Substitutions in a minibinder against a RidA family protein

The target was a RidA family protein from Mycobacteriales. Its site was a mostly helical surface on which several glutamates surrounded a small hydrophobic patch.

Target sequence: MSDNTIGSPPKPSGPYSPSVRRGNLVFTAGQCGYRADKTLADGFEAQTELALENLRAALAVSDATLADVVTVNVFLTDPGQFEAMNVIYSEFFGDHQPARTTVTVTLRPGVLFEINAQAVLS

Starting binder, 70 residues: YLAYLEEQIEILAKEAKGKSARAQKLLSYTYEFFDKLKKAAAGGDSKSASSYFSLVQWLMRKLRRVIAAD

Co-folded model of the target and the binder:
Amino acid sequence: MSDNTIGSPPKPSGPYSPSVRRGNLVFTAGQCGYRADKTLADGFEAQTELALENLRAALAVSDATLADVVTVNVFLTDPGQFEAMNVIYSEFFGDHQPARTTVTVTLRPGVLFEINAQAVLS
Amino acid sequence: YLAYLEEQIEILAKEAKGKSARAQKLLSYTYEFFDKLKKAAAGGDSKSASSYFSLVQWLMRKLRRVIAAD
């Protein structure tokens, strides 16, 4: 029974993907507050809101929804924005409360907020 | 200045009466961060006041959209 595995995991996509699915696990790339034309939304609140919408879109590439998210990593450039992040985040996720880690780091020029997620499909 | 913002918030509170739980949550945040804005301004903490002001403006815009959709 050397190779009796049926339906091997999909071959990895190219060198960059919005999200990757392996079985019932979904992993998103980091999402920032970029518009479709690759310009940044203006200011912390707008970047955070758009990054969260981009996260929803990245999950949808792998057929996942926000309800499927089990953990997120949040990256801020300014710890003084933690309260604003929480308000915007809470409005976006509603009653869904995945596990969360928040850290302060340097991000790409002009980027104020970044988020990725891991989801588990049913 | 803060008095004008407070007046705008009271107008929104009136419009939010009887609206969705989502609208009530946003209104509650608006009051919370408006109080923090007032405290930061009174204490001379201009950096915090600027950040709280920005968040209050975002909350008021979001609340207006949610009320309109309700």

All structures and outcomes here were computed, so they are a model's predictions about binding, and none was measured.

The binder met the site with its second and third helices. Its Tyr29, Phe33, Leu55, Trp58 and Leu59 covered the patch formed by target Ala84, Val87 and Ile88. Around them, binder Arg22 paired with target Glu91, binder Lys36 with target Glu83, and binder Lys62 with target Glu49 and Glu91. Each mutant carried one substitution in the binder and was compared with the parent, meaning the best design up to that point.

The first mutant, p.Arg65Glu in helix 3, ranked about the same as the parent. The arginine had only grazed target Glu49, and the glutamate found no lasting partner. Binder Lys62 also lost its salt bridge to target Glu91, at no evident cost. Position 65 was probably too peripheral for its charge to matter, and the parent was kept.

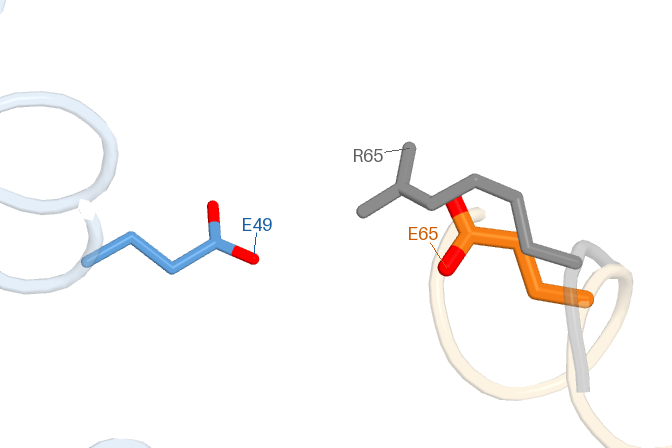
The p.Arg65Glu substitution near target Glu49, with the old side chain in gray, the new one in orange and the target residue in blue. Here and below, any dashes link polar atoms that lie close in one sampled model; the text goes by what most predictions agree on, which may be fewer bonds.

In helix 2, p.Lys25Glu ranked worse. The lysine had made a hydrogen bond to target Ser90, whereas the glutamate made no stable contact, and binder Tyr29 lost its own bond to that serine. Either the lost bonds or the reversal of charge beside an acidic surface could have been responsible.

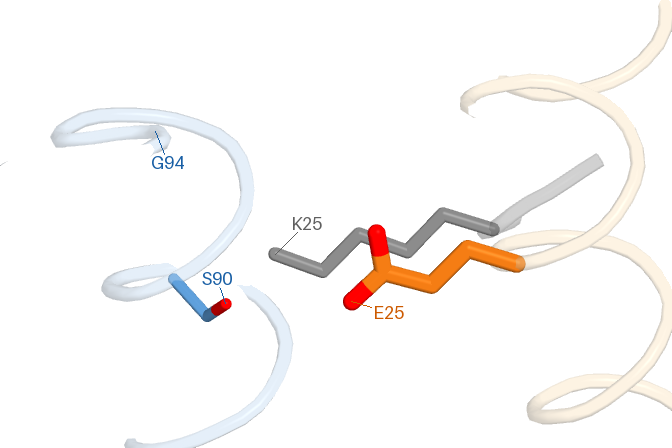
The p.Lys25Glu substitution with target Ser90 and Gly94.

The p.Phe33Leu mutant also ranked worse. From helix 2, the phenyl ring had lain against target Glu83 and Val87, which the smaller leucine scarcely reached. Binder Glu32 also ended up near target Glu83, so repulsion may have compounded the poorer packing.

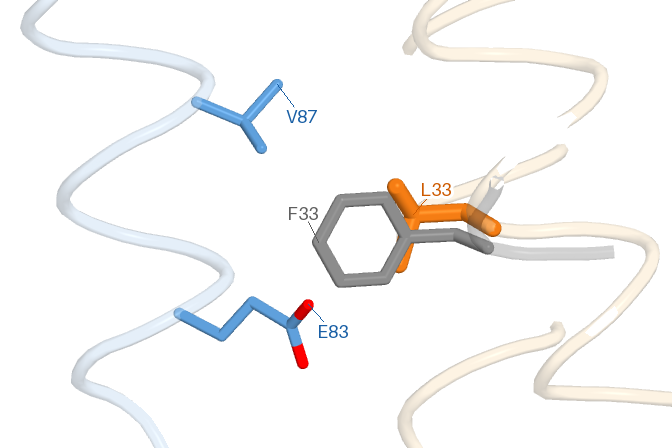
Target Glu83 and Val87 beside p.Phe33Leu.

With p.Tyr29Phe, one turn earlier in the helix, the ranking was essentially unchanged. The ring still rested on target Val87, but removing the hydroxyl removed the hydrogen bond to target Ser90, and binder Lys25 let go of that serine too. Both bonds thus seemed dispensable, which made charge the likelier explanation for p.Lys25Glu.

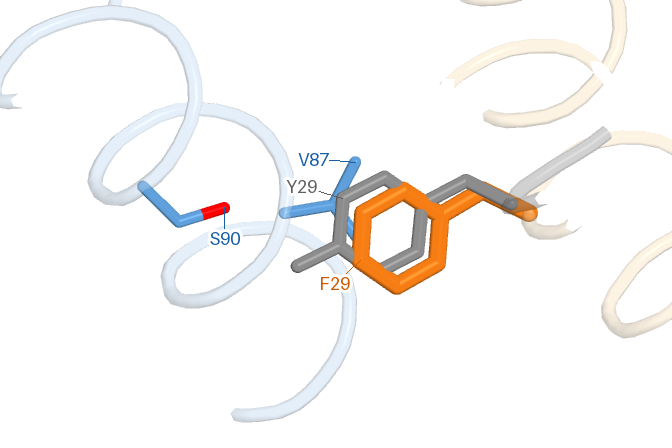
The p.Tyr29Phe substitution with target Val87 and Ser90.

Further along helix 2, p.Lys36Asp ranked far worse. The lysine had formed a salt bridge with target Glu83, and the aspartate put a negative charge next to that same carboxylate. The bonds to target Ser90 and the packing of binder Tyr52 were also lost, but p.Tyr29Phe had shed all of these harmlessly. Turning attraction into repulsion was the probable cause.

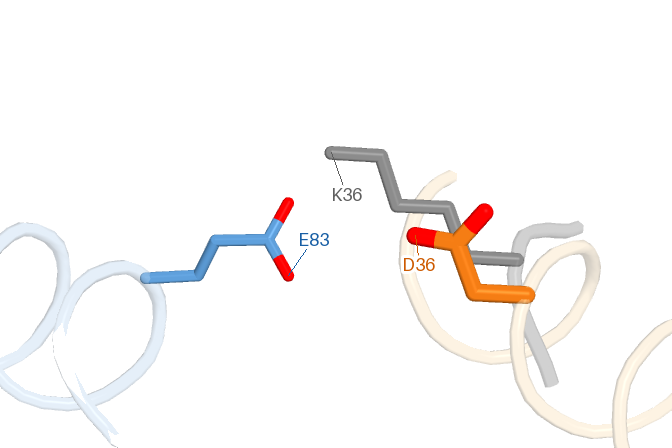
Close-up of p.Lys36Asp and target Glu83.

The p.Arg22Trp mutant, toward the other end of helix 2, ranked far worse as well. Tryptophan lay against target Ser90 and Glu91 but could not replace the arginine's salt bridge to the latter. Binder Leu26 also lost its contact with that glutamate, suggesting that the bulky indole both suited this charged edge poorly and disturbed its neighbours.

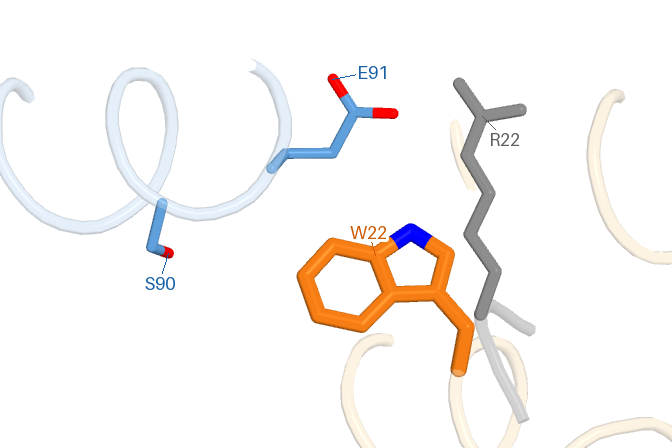
Target Ser90 and Glu91 beside p.Arg22Trp.

In helix 3, p.Ser54His ranked level with the parent. The serine's hydrogen bond to target Glu45 gave way to a glancing contact from the imidazole, so that bond apparently contributed little.

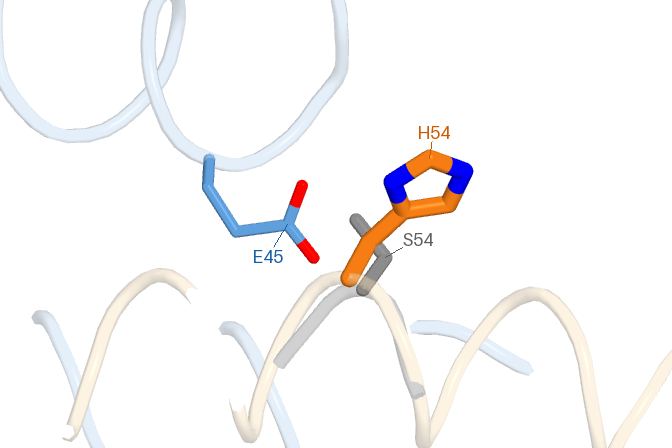
The p.Ser54His substitution with target Glu45.

Next door, p.Leu55Ile ranked worse. Both residues made a backbone hydrogen bond to target Glu45 and touched target Ala84, but isoleucine traded the leucine's contact with target Val87 for one with target Ile88. Since the two side chains are isomers, shape was the likely issue: branching closer to the backbone redirects the bulk and is also less favourable in a helix.

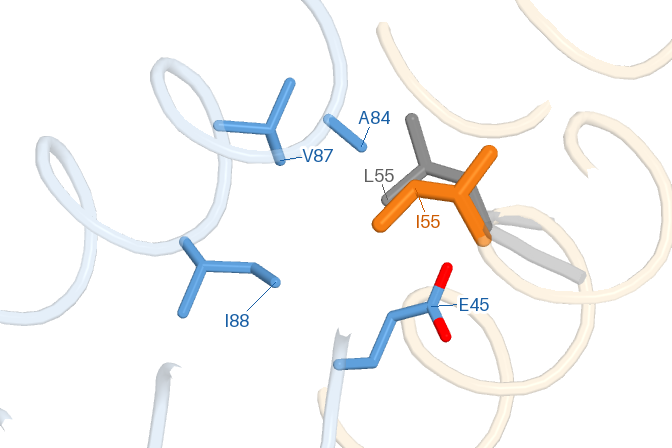
The p.Leu55Ile substitution among target Glu45, Ala84, Val87 and Ile88.

Back in helix 2, p.Arg22His made no real difference to the ranking. Histidine replaced the salt bridge to target Glu91 with a hydrogen bond to the same residue. Taken with the tryptophan result, this suggested that position 22 needed a polar partner for the carboxylate, though not necessarily a full positive charge.

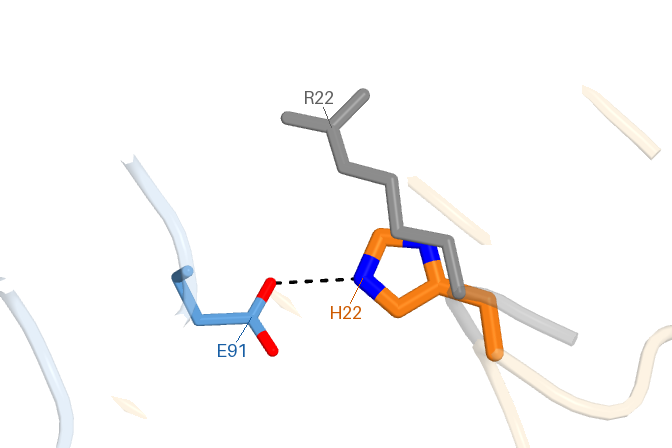
Close-up of p.Arg22His and target Glu91.

The helix 3 mutant p.Tyr52His ranked on a par with the parent. Tyrosine had both leaned on target Glu83 and hydrogen bonded to it, while histidine hardly reached it. Binder Leu55 meanwhile gained a contact with target Ile88, so either the tyrosine's contacts were minor or the new packing offset their loss.

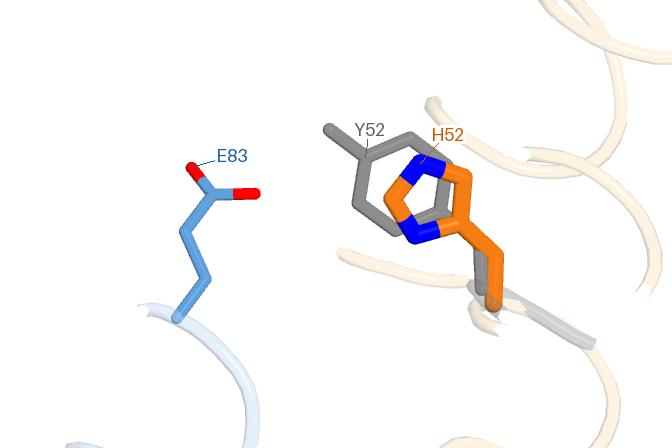
Target Glu83 beside p.Tyr52His.

With p.Leu55Val, the design ranked far worse. Valine kept the backbone bond to target Glu45 and the contact with target Ala84, but it lost target Val87 without reaching target Ile88 as isoleucine had. Binder Ser54 also lost its hydrogen bond. The decline from leucine through isoleucine to valine suggested that both reach and shape counted here.

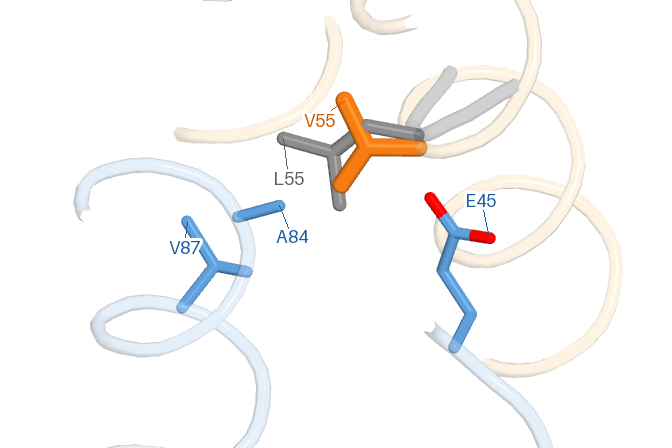
The p.Leu55Val substitution with target Glu45, Ala84 and Val87.

One turn along helix 3, p.Trp58Asn ranked far worse too. The indole had spanned target Glu45, Glu49 and Ile88 and made a hydrogen bond to the second of those glutamates. The mutant could not be placed reliably on the target, leaving no new contacts to interpret. Presumably a small amide could not stand in for so broad a surface.

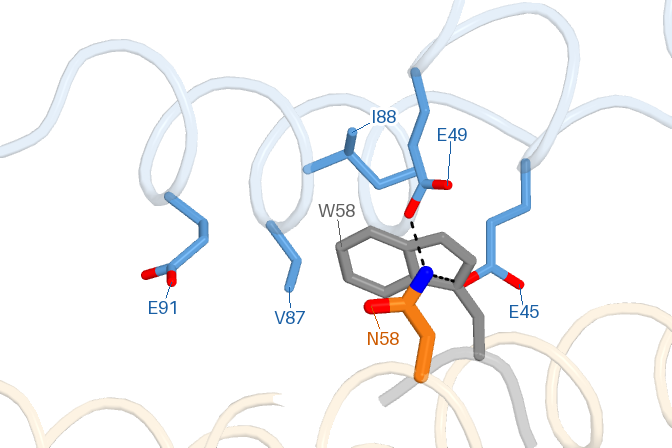
The p.Trp58Asn substitution with target Glu45, Glu49, Val87, Ile88 and Glu91.

The p.Tyr29Trp mutant ranked better and became the new parent. Like tyrosine, tryptophan lay on target Val87 from helix 2, but it spread over target Ser90 and Glu91 as well, in place of the hydroxyl's bond to the serine. Binder Lys25 and Ser54 lost their hydrogen bonds, and binder Tyr52 its packing. As phenylalanine had been neutral here, the gain most plausibly came from the larger ring surface.

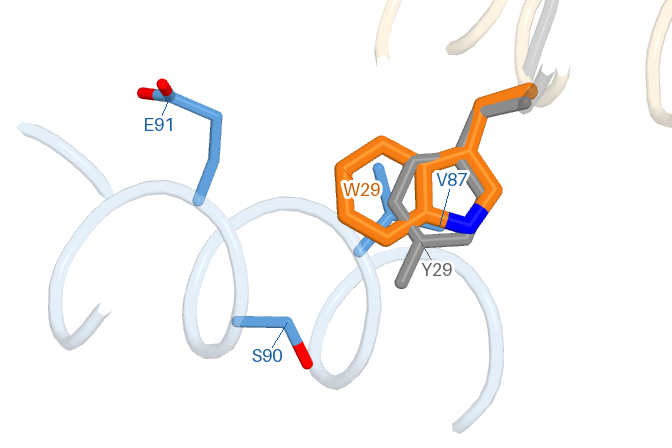
Target Val87, Ser90 and Glu91 around p.Tyr29Trp.

Made on the parent that now carried Trp29, p.Trp58Ile ranked far worse. In this parent, binder Trp58 had touched target Glu91 in addition to its earlier partners, and with isoleucine no trustworthy arrangement of the complex emerged. A polar and a hydrophobic replacement had now both fared badly, which pointed to the indole's size and flat shape, perhaps together with its hydrogen bond.

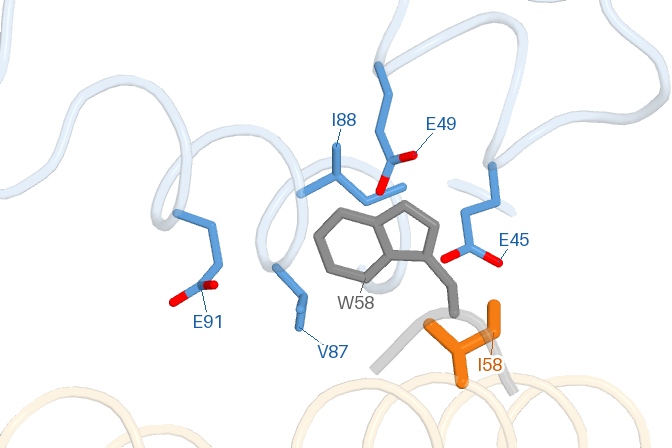
The p.Trp58Ile substitution with target Glu45, Glu49, Val87, Ile88 and Glu91.

When p.Leu55Val was repeated on the Trp29 parent, it again ranked far worse. As before, valine retained the backbone bond to target Glu45 and the contact with target Ala84 but fell short of target Val87. The larger ring on helix 2 apparently could not compensate for a gap under helix 3.

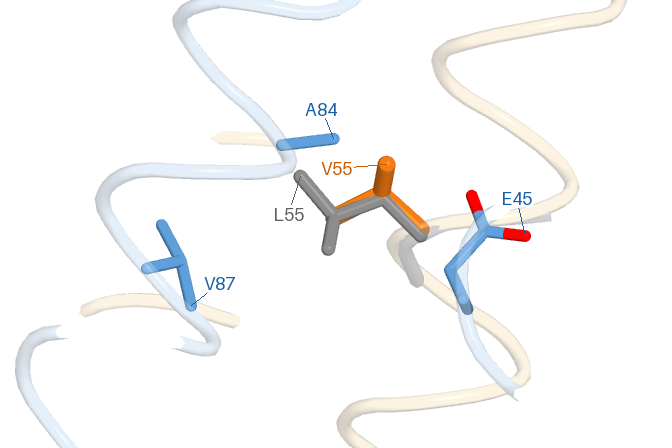
Close-up of p.Leu55Val beside target Glu45, Ala84 and Val87.

Earlier in helix 3, p.Ser51Ile ranked better and was carried forward. Serine had only brushed target Glu45 and Gln81, whereas isoleucine settled against target Gly80 and Gln81. Glycine leaves the backbone exposed, and the larger nonpolar side chain probably filled the space above it. Binder Ser54 also regained its hydrogen bond to target Glu45.

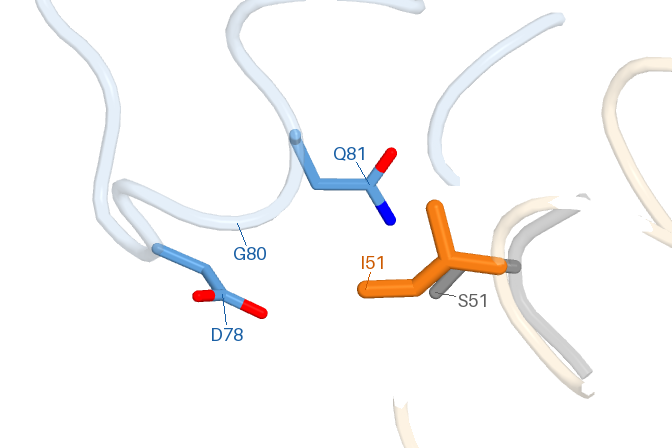
The p.Ser51Ile substitution with target Asp78, Gly80 and Gln81.

The best design overall combined p.Tyr29Trp and p.Ser51Ile, and it ranked better than the starting binder. Its interface was predicted with confidence and also included a salt bridge from binder Lys47 to Asp78 in a loop of the target.

Final binder sequence: YLAYLEEQIEILAKEAKGKSARAQKLLSWTYEFFDKLKKAAAGGDSKSASIYFSLVQWLMRKLRRVIAAD

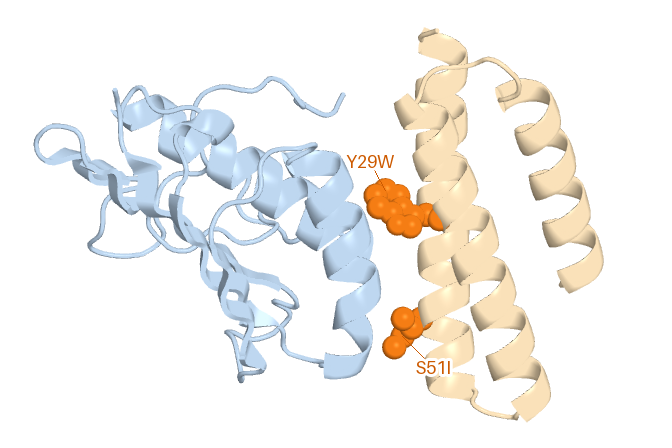
The whole final complex, with the target in pale blue, the binder in pale orange and the side chains changed by p.Tyr29Trp and p.Ser51Ile as orange spheres.

Taken together, the predictions favoured broad, well-fitted coverage of target Ala84, Val87 and Ile88. On the binder, that meant tryptophan at 58, leucine over isoleucine or valine at 55, and phenylalanine over leucine at 33. Both gains extended the packing outward, with tryptophan at 29 reaching target Ser90 and Glu91, and isoleucine at 51 reaching target Gly80 and Gln81. Binder Leu26, Lys47, Leu59 and Lys62 also made contacts, but their importance was not tested by substitution.

Around the patch, the predictions favoured partners for the target's glutamates: lysine at binder position 36, and arginine or histidine at 22. The side-chain hydrogen bonds to target Ser90 and Glu45 appeared expendable, and binder positions 52, 54 and 65 each tolerated the one change tried. The changes to avoid, for predicted binding, were acidic residues at 25 or 36, a bulky indole at 22, and smaller or beta-branched side chains at 33, 55 and 58.